User: The target is a bacterial chemotaxis phosphatase CheX-like domain-containing protein.

Target sequence: MALEWEQTLKDVISEVLETMFFAMVEFGESGGRELPFEYESEIHLLNHKGRICISLRVSEEFARMITANFLGVEENQVDDDDLKDSLKELANMVGGGYHALKNDAEWRLGIPGVWRIGPEYMSMNQCVPPLDFAFFGEPAGSAVLNYVPGRVEDREIIPN

Starting nanobody, numbered sequentially along the chain: EVQLVESGGGVVQPGGSLRLSCAASGSISDNNTAAWYRQAPGKQRELVALIAPDGTTNSADSVKGRFTISRVNAKDTVYLQMNSLRPEDTALYYCYMFEIRALDIEDYWGQGTLVTVSS

Computed backbone of the complex, before any changes:
């Protein structure tokens, strides 16, 4: 049984990857959950009570391919800065797509982040079951949507 | 209305153990995620551990291997087993439960239970 937020996130990710990165992916159970992902990008939707965190983990191979597609270059022309910039744009577009479906002025889209991760990396965002996806049968990445209550920095909260 | 009630806090020596309990009263969805947060004096509240509806768990790096979150089948009661306690684990511990809907968040906080680790 798919939860409503799962299908919403799957639809947004699929649309962004297909239209902007020219990659069709399939969501499903992962036999390759242990396949190392080398990059994580993250985008937040924020309001006064907390934030929705959308995290995307991808293999370097998939990241390089979609970056090449996005920039219109060959994969061997993609450097690490290109890769990170492309993954930030992916996170931004996914967050923007999800945000648009909320159609609620209280939520604001944050600034995306990206970083390399090692095989030992564990994010607290994995406290919700991930949505694994594949590209032509090969594991490509994983998405997580989570909620973090409270503001990131209490010192920025204006009293009243 | 759902209320979360924590228990099990207290004073313990370094190296000791405590088990925190959180009981939900009222009707709560089987699809909630449960968590423990803590707040030490002068610090921001931080996530300690979570348990998803399917039983998947995760813990902060600072407590990995020492703290274990669990829940019973009824999903009304969540536990935090705290072993090898250190003075820096001293904090007010809060139970938190939430459910993410596509466009909505339903959540509840407990009032907290104090844990003091001192020699």
């Amino acid at each position: 049984m798919a939860l409503e937020w799962e299908q919403t996130l799957k639809d947004v990710i699929s649309e962004v990857l297909e239209t902007m990165f020219f990659a069709m992916v399939e969501f499903g159970e992962s036999g390759g959950r242990e396949l190392p992902f080398e990059y994580e990008s993250e985008i937040h939707l924020l309001n006064h009570k907390g934030r929705i965190c959308i995290s995307l983990r991808v293999s370097e191979e998939f990241a390089r391919m979609i970056t090449a597609n996005f920039l219109g270059v060959e994969e061997n022309q993609v450097d690490d800065d290109d890769l990170k910039d492309s993954l930030k744009e992916l996170a931004n577009m996914v967050g923007g797509g999800y945000h648009a479906l909320k159609n609620d002025a209280e939520w604001r889209l944050g600034i995306p982040g990206v970083w390399r991760i090692g095989p030992e990396y564990m994010s607290m965002n994995q406290c919700v079951p991930p949505l694994d996806f594949a590209f032509f049968g090969e594991p490509a990445g994983s998405a997580v949507l989570n909620y973090v209550p409270g503001r990131v920095e209490d010192r920025e909260i204006i009293p009243n | 209305e759902v209320q979360l009630v924590e228990s099990g806090g207290g004073v313990v020596q370094p190296g000791g153990s405590l088990r925190l309990s959180c009981a939900a009263s009222g009707s709560i969805s089987d699809n909630n995620t449960a968590a423990w947060y803590r707040q030490a004096p002068g610090k921001q509240r931080e996530l300690v551990a979570l348990i998803a509806p399917d039983g998947t768990t995760n813990s902060a790096d600072s407590v990995k291997g020492r703290f274990t979150i669990s829940r019973v089948n009824a999903k009304d009661t969540v536990y935090l087993q705290m072993n090898s306690l250190r003075p820096e684990d001293t904090a007010l511990y809060y139970c938190y439960m939430f459910e993410i809907r596509a466009l909505d968040i339903e959540d509840y906080w407990g009032q907290g239970t104090l844990v003091t680790v001192s020699s």

Model: All the structures and binding effects discussed here come from prediction, not from measurement.

User: What does I100H do in the nanobody's CDR3?

Model: The modelled interface improves greatly, and this becomes the working design. I100 lies against target W5, L145, N146 and Y147, whereas histidine keeps only W5. The pose shifts: binder R45, T56 and L103 reach target V152, C127 and E4, respectively, and binder A102 loses its backbone hydrogen bond to target Y98. A flat, polar ring may suit the tryptophan and allow a better seating overall.

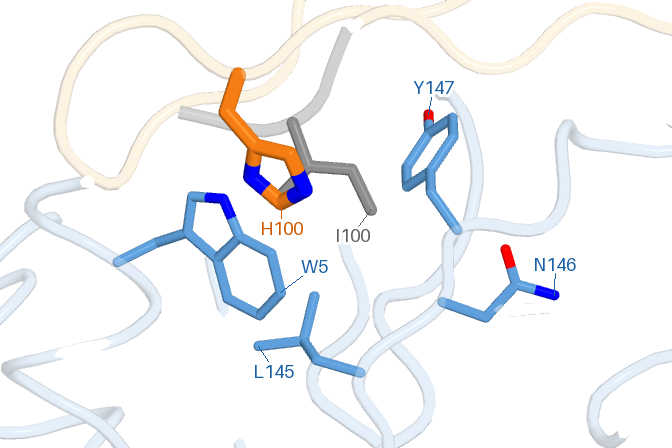
I100H with target W5, L145, N146 and Y147, showing the old side chain in gray, the new in orange and target residues in blue. Each close-up shows one of several predicted models, with close polar atoms joined by dashes; the text goes by what most predictions agree on, which may be fewer bonds.

User: How about Y96V/I105V, both in CDR3?

Model: The variant is a far poorer predicted binder and is dropped. In the working design, Y96 rests on target P149, and I105 on target I52 and Y147. Shorter valines may leave these hydrophobic surfaces uncovered, but no reliable pose emerges, and neither replacement can be blamed alone.

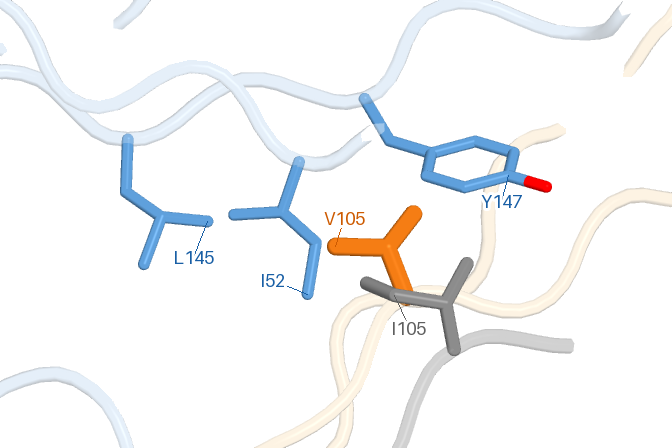
I105V overlaid on the working design's pose, with target I52, L145 and Y147.

User: And T56N/T57N in CDR2?

Model: This pair is predicted to bind more tightly and joins the working design. Position 56 still touches target C127, and position 57 still only grazes it. Binder R45 and D54 lose their contacts with target V152 and P129. Nothing in these contacts explains the gain or shows which asparagine supplies it.

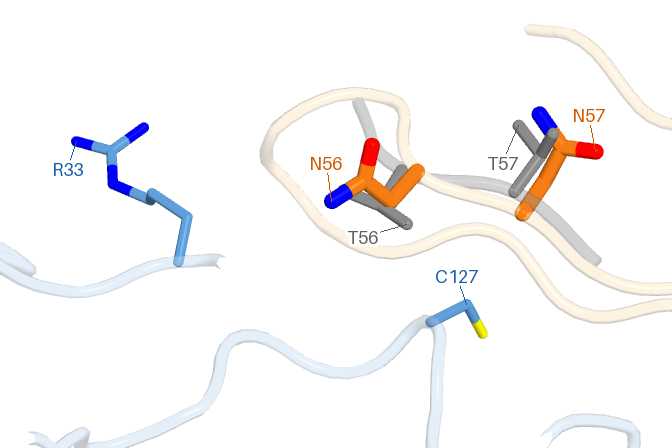
T56N/T57N with target R33 and C127.

User: What happens with H100L?

Model: The modelled interface deteriorates sharply, so H100 stays. Leucine keeps target W5 and adds L145, but the pose shifts. Binder I105 gains target W107, while binder L47 leaves target M124, and binder A52 and P53 leave target P129. A branched aliphatic side chain seems to fit here less well than the histidine ring, despite the added local contact.

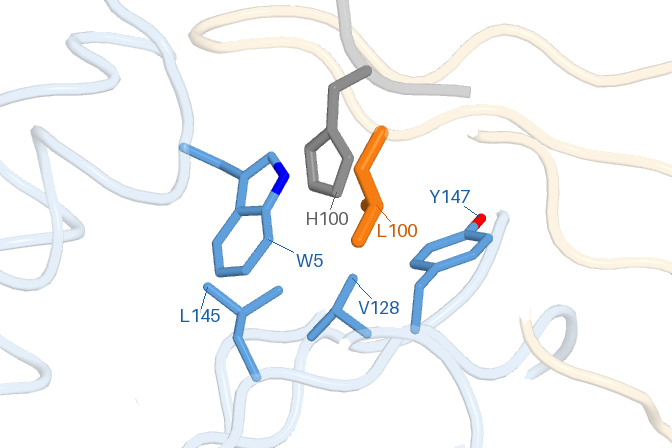
H100L with target W5, V128, L145 and Y147.

User: What about Y96W/I105L?

Model: It is predicted to bind much more weakly and is set aside. With no dependable pose, it is unclear what replaces the contacts of Y96 with target P149, or of I105 with target I52 and Y147. Tryptophan is bulkier and leucine branches differently, so shape may matter as well as hydrophobicity, at either position or both.

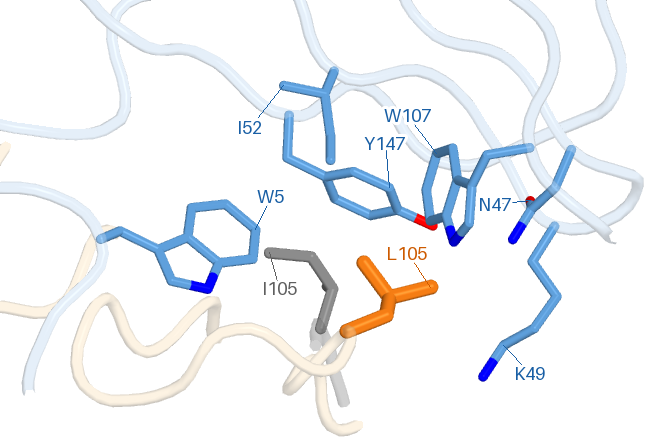
I105L with target W5, I52, W107 and Y147.

User: How does N58S/Y96D fare?

Model: This is a much poorer predicted binder, and the working design stands. N58, in CDR2, hydrogen-bonds to the backbone of target S123 and touches M124 and C127, which serine may be too short to do. Aspartate swaps the ring covering target P149 for a charge. Either could be costly, but the variant's pose is too uncertain to tell.

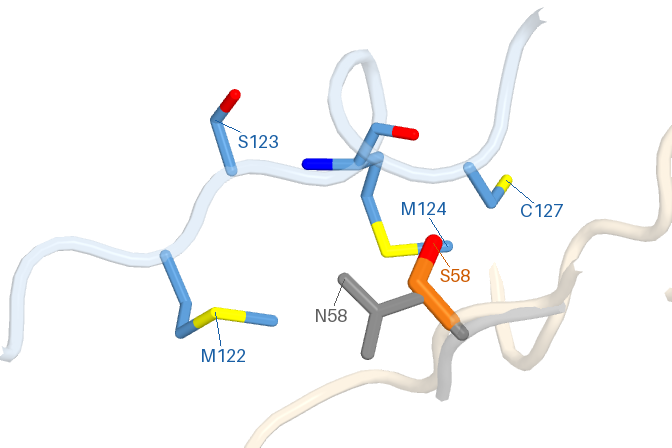
N58S overlaid on the working design's pose, with target M122, S123, M124 and C127.

User: And N57I?

Model: The modelled interface deteriorates, so N57 is retained. Asparagine only brushes target C127, and isoleucine finds no consistent partner. Binder D54 regains target P129, but binder A52 and P53 lose it, and binder L47 loses target M124. The effect is probably indirect, perhaps because asparagine better supports the shape of CDR2.

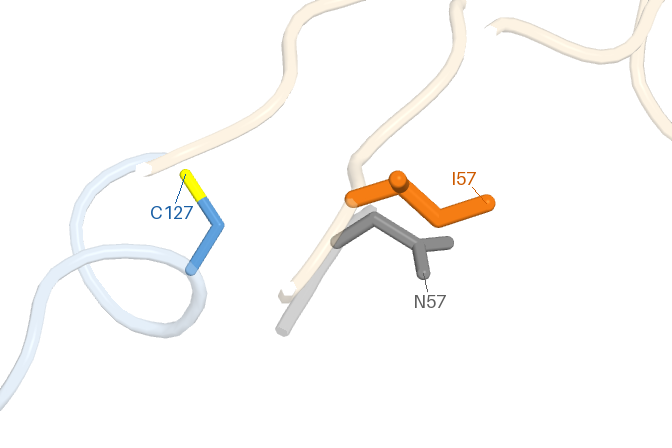
N57I with target C127.

User: What comes of N31D/Y96F?

Model: Predicted binding is essentially unchanged, and the pair is not adopted. Position 31, in CDR1, touches target L3 with either side chain. F96 keeps target P149 and adds Y147, suggesting that the tyrosine hydroxyl is dispensable. Binder D107 also gains a salt bridge to target K49 and a hydrogen bond to Y147, with no net benefit.

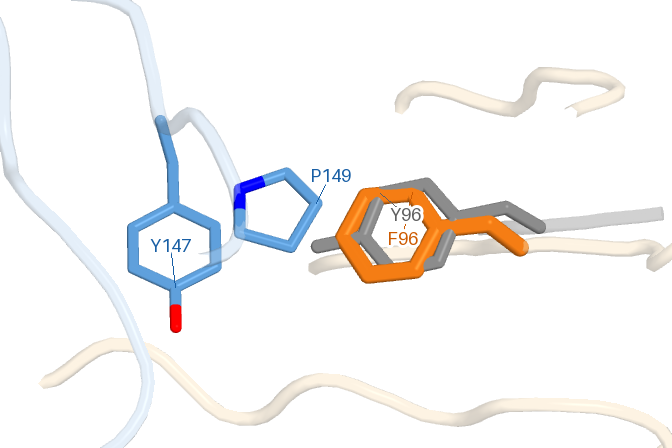
Y96F with target Y147 and P149.

User: What about T33V/F98Y, in CDR1 and CDR3?

Model: The result is a better predicted binder and becomes the working design. T33 has no steady partner, whereas the similarly sized but nonpolar valine meets target V128. Binder Y98 keeps the phenylalanine's contact with target Y147 and adds hydrogen bonds to target N146 and the Y147 backbone. Binder N56 trades its packing against target C127 for a hydrogen bond to that residue's backbone, while binder A52 and P53 lose target P129. Both replacements plausibly help, though their shares are unknown.

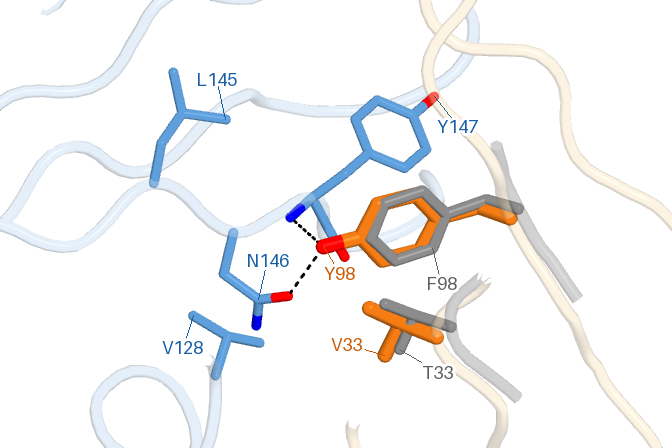
T33V/F98Y with target V128, L145, N146 and Y147.

User: How does N57T/Y98F compare?

Model: It is predicted to bind more weakly, so both reversions are discarded. Position 57 stays at the fringe of target C127. F98 still touches target Y147 but loses the hydrogen bonds to that strand, and binder V33 leaves target V128. New contacts, including a hydrogen bond from binder N58 to the target S123 backbone, do not compensate. The missing hydroxyl is a plausible cause, but T57 may contribute too.

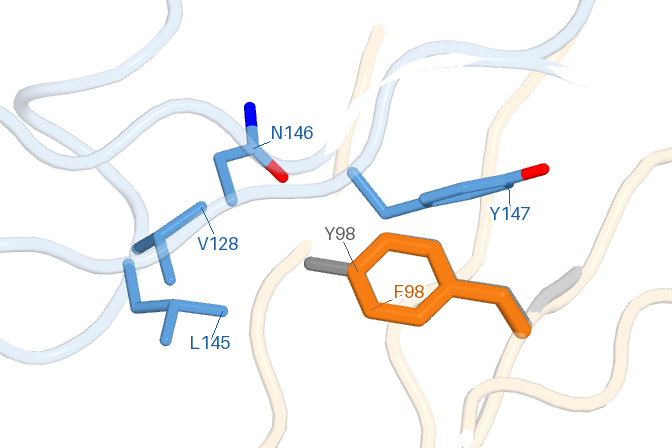
Y98F with target V128, L145, N146 and Y147.

User: And N58R/S59A in CDR2?

Model: The modelled interface is about as good as before, and the working design stays. N58 now touches just target M124, while the longer arginine also reaches M122 and C127. Position 59 only skims target M124 as either serine or alanine. Binder V33 loses target V128, which may offset the wider reach.

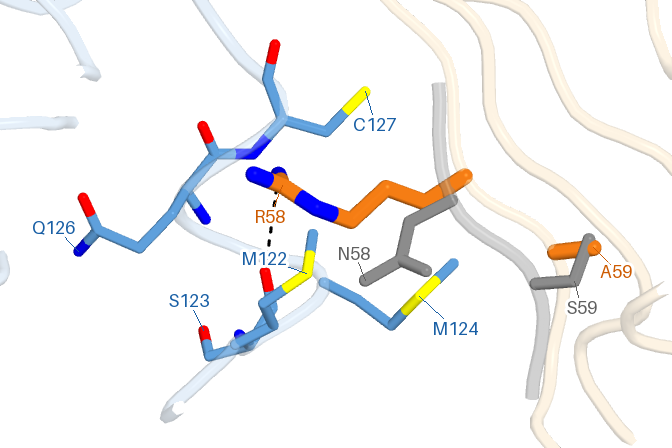
N58R/S59A with target M122, S123, M124, Q126 and C127.

User: What does H100I do in this design?

Model: It makes a far poorer predicted binder, and histidine remains. Like leucine, isoleucine touches target L145 as well as W5. Binder N56, N58 and Y98 gain contacts, while binder L103 loses target E4. That balance does not explain so large a drop, but both aliphatic residues fare badly, pointing to a preference for histidine's shape or polarity.

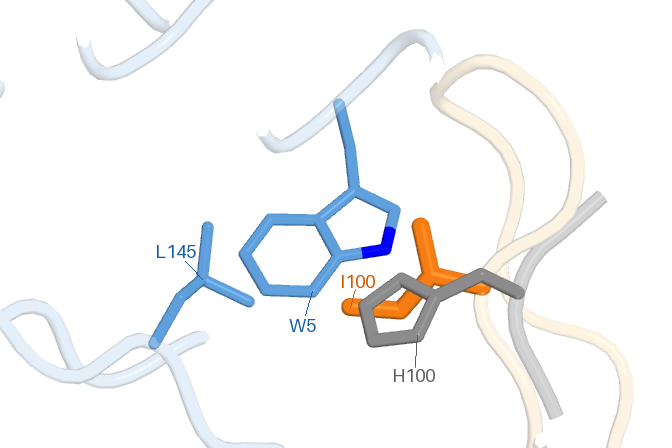
H100I with target W5 and L145.

User: What about N58Q?

Model: Predicted binding holds about level, so N58 is kept. The slightly longer amide retains target M124 and adds C127. Binder L103 gains target Y98, while binder V33 again loses target V128. As with arginine, extra reach here appears tolerated without being rewarded.

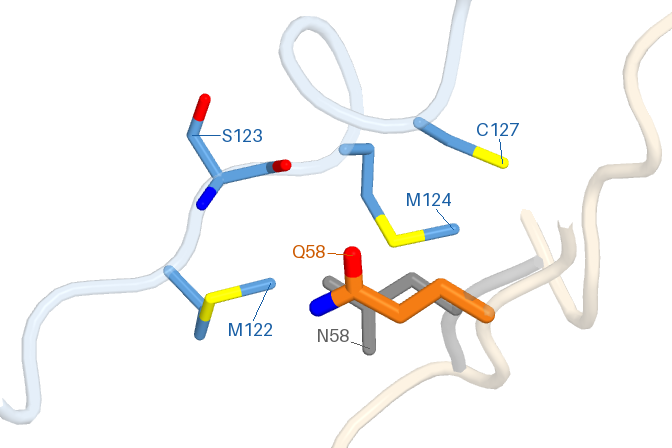
N58Q with target M122, S123, M124 and C127.

User: How does I51F/P53L in CDR2 turn out?

Model: The modelled interface deteriorates severely, and the pair is left out. I51 grazes target C127, but phenylalanine has no stable target contact. P53 grazes target P129, and leucine makes only glancing contact with W5, C127, V128 and P129. The pose shifts, separating binder V33 from target V128 and breaking the hydrogen bonds from binder N56 to target C127 and from binder Y98 to target N146. Added bulk or the loss of proline's rigidity may reshape the loop.

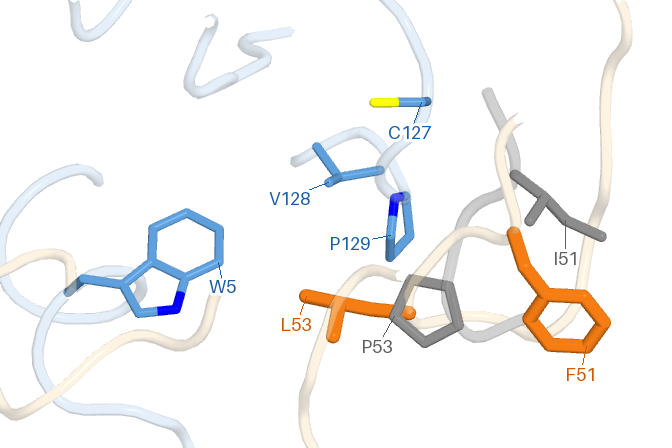
I51F/P53L with target W5, C127, V128 and P129.

User: And D54E/D107N, in CDR2 and CDR3?

Model: This variant is predicted to bind far more weakly and is not kept. D54 only skirts target P129, and D107 target Y147 and P149, whereas E54 settles against P129 and N107 against Y147. Although CDR2 gains further contacts, binder V33 loses target V128, and binder N56 loses its hydrogen bond to the target C127 backbone. Those losses or the removed charge may matter, but the contacts do not clearly account for the size of the decline.

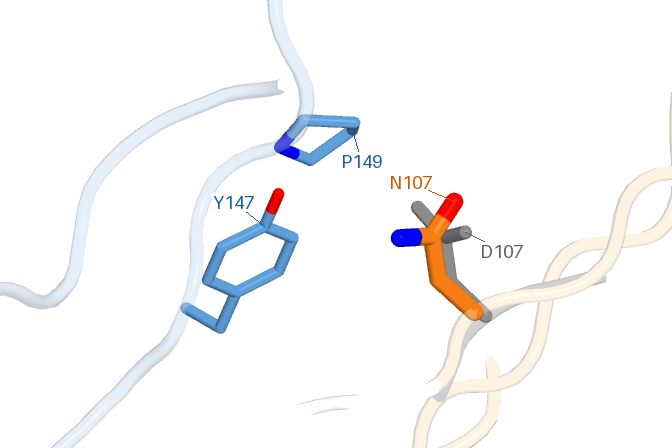
D107N with target Y147 and P149.

User: Which design is best overall, and what does this target want from a binder?

Model: The best carries T33V/T56N/T57N/F98Y/I100H. It is a far better predicted binder than the start, with a confidently modelled interface.

Final sequence: EVQLVESGGGVVQPGGSLRLSCAASGSISDNNVAAWYRQAPGKQRELVALIAPDGNNNSADSVKGRFTISRVNAKDTVYLQMNSLRPEDTALYYCYMYEHRALDIEDYWGQGTLVTVSS

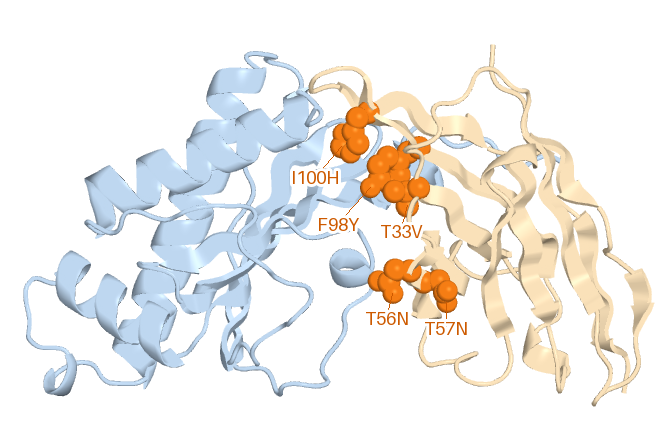
The final complex, with the target in pale blue, the binder in pale orange and side chains that differ from the start as orange spheres.

The predictions most clearly favor histidine at binder position 100, against target W5. Nearby, binder L103 lies along target E4, W5, T8 and K102, and binder D104 forms a salt bridge with that lysine, though it sits close to the target's own D104.

Along target N146 to P149, they favor rings and hydrophobic cover: binder Y98 with its hydrogen bonds, I105 against target I52 and Y147, and tyrosine or phenylalanine at 96, joining framework Y37 and W109 around target P149. Across target M124 to V128, the favored design uses nonpolar V33, L47 and L50, with N56 bonding to the target backbone and N57 beside it. Binder position 58 accepts asparagine, glutamine or arginine.

The predictions argue against leucine or isoleucine at binder position 100 and isoleucine at 57. They also disfavor, though only as pairs, resizing or reshaping 96 and 105, N58S/Y96D, I51F/P53L and D54E/D107N. Extra local contact alone is a poor guide to predicted binding on this surface.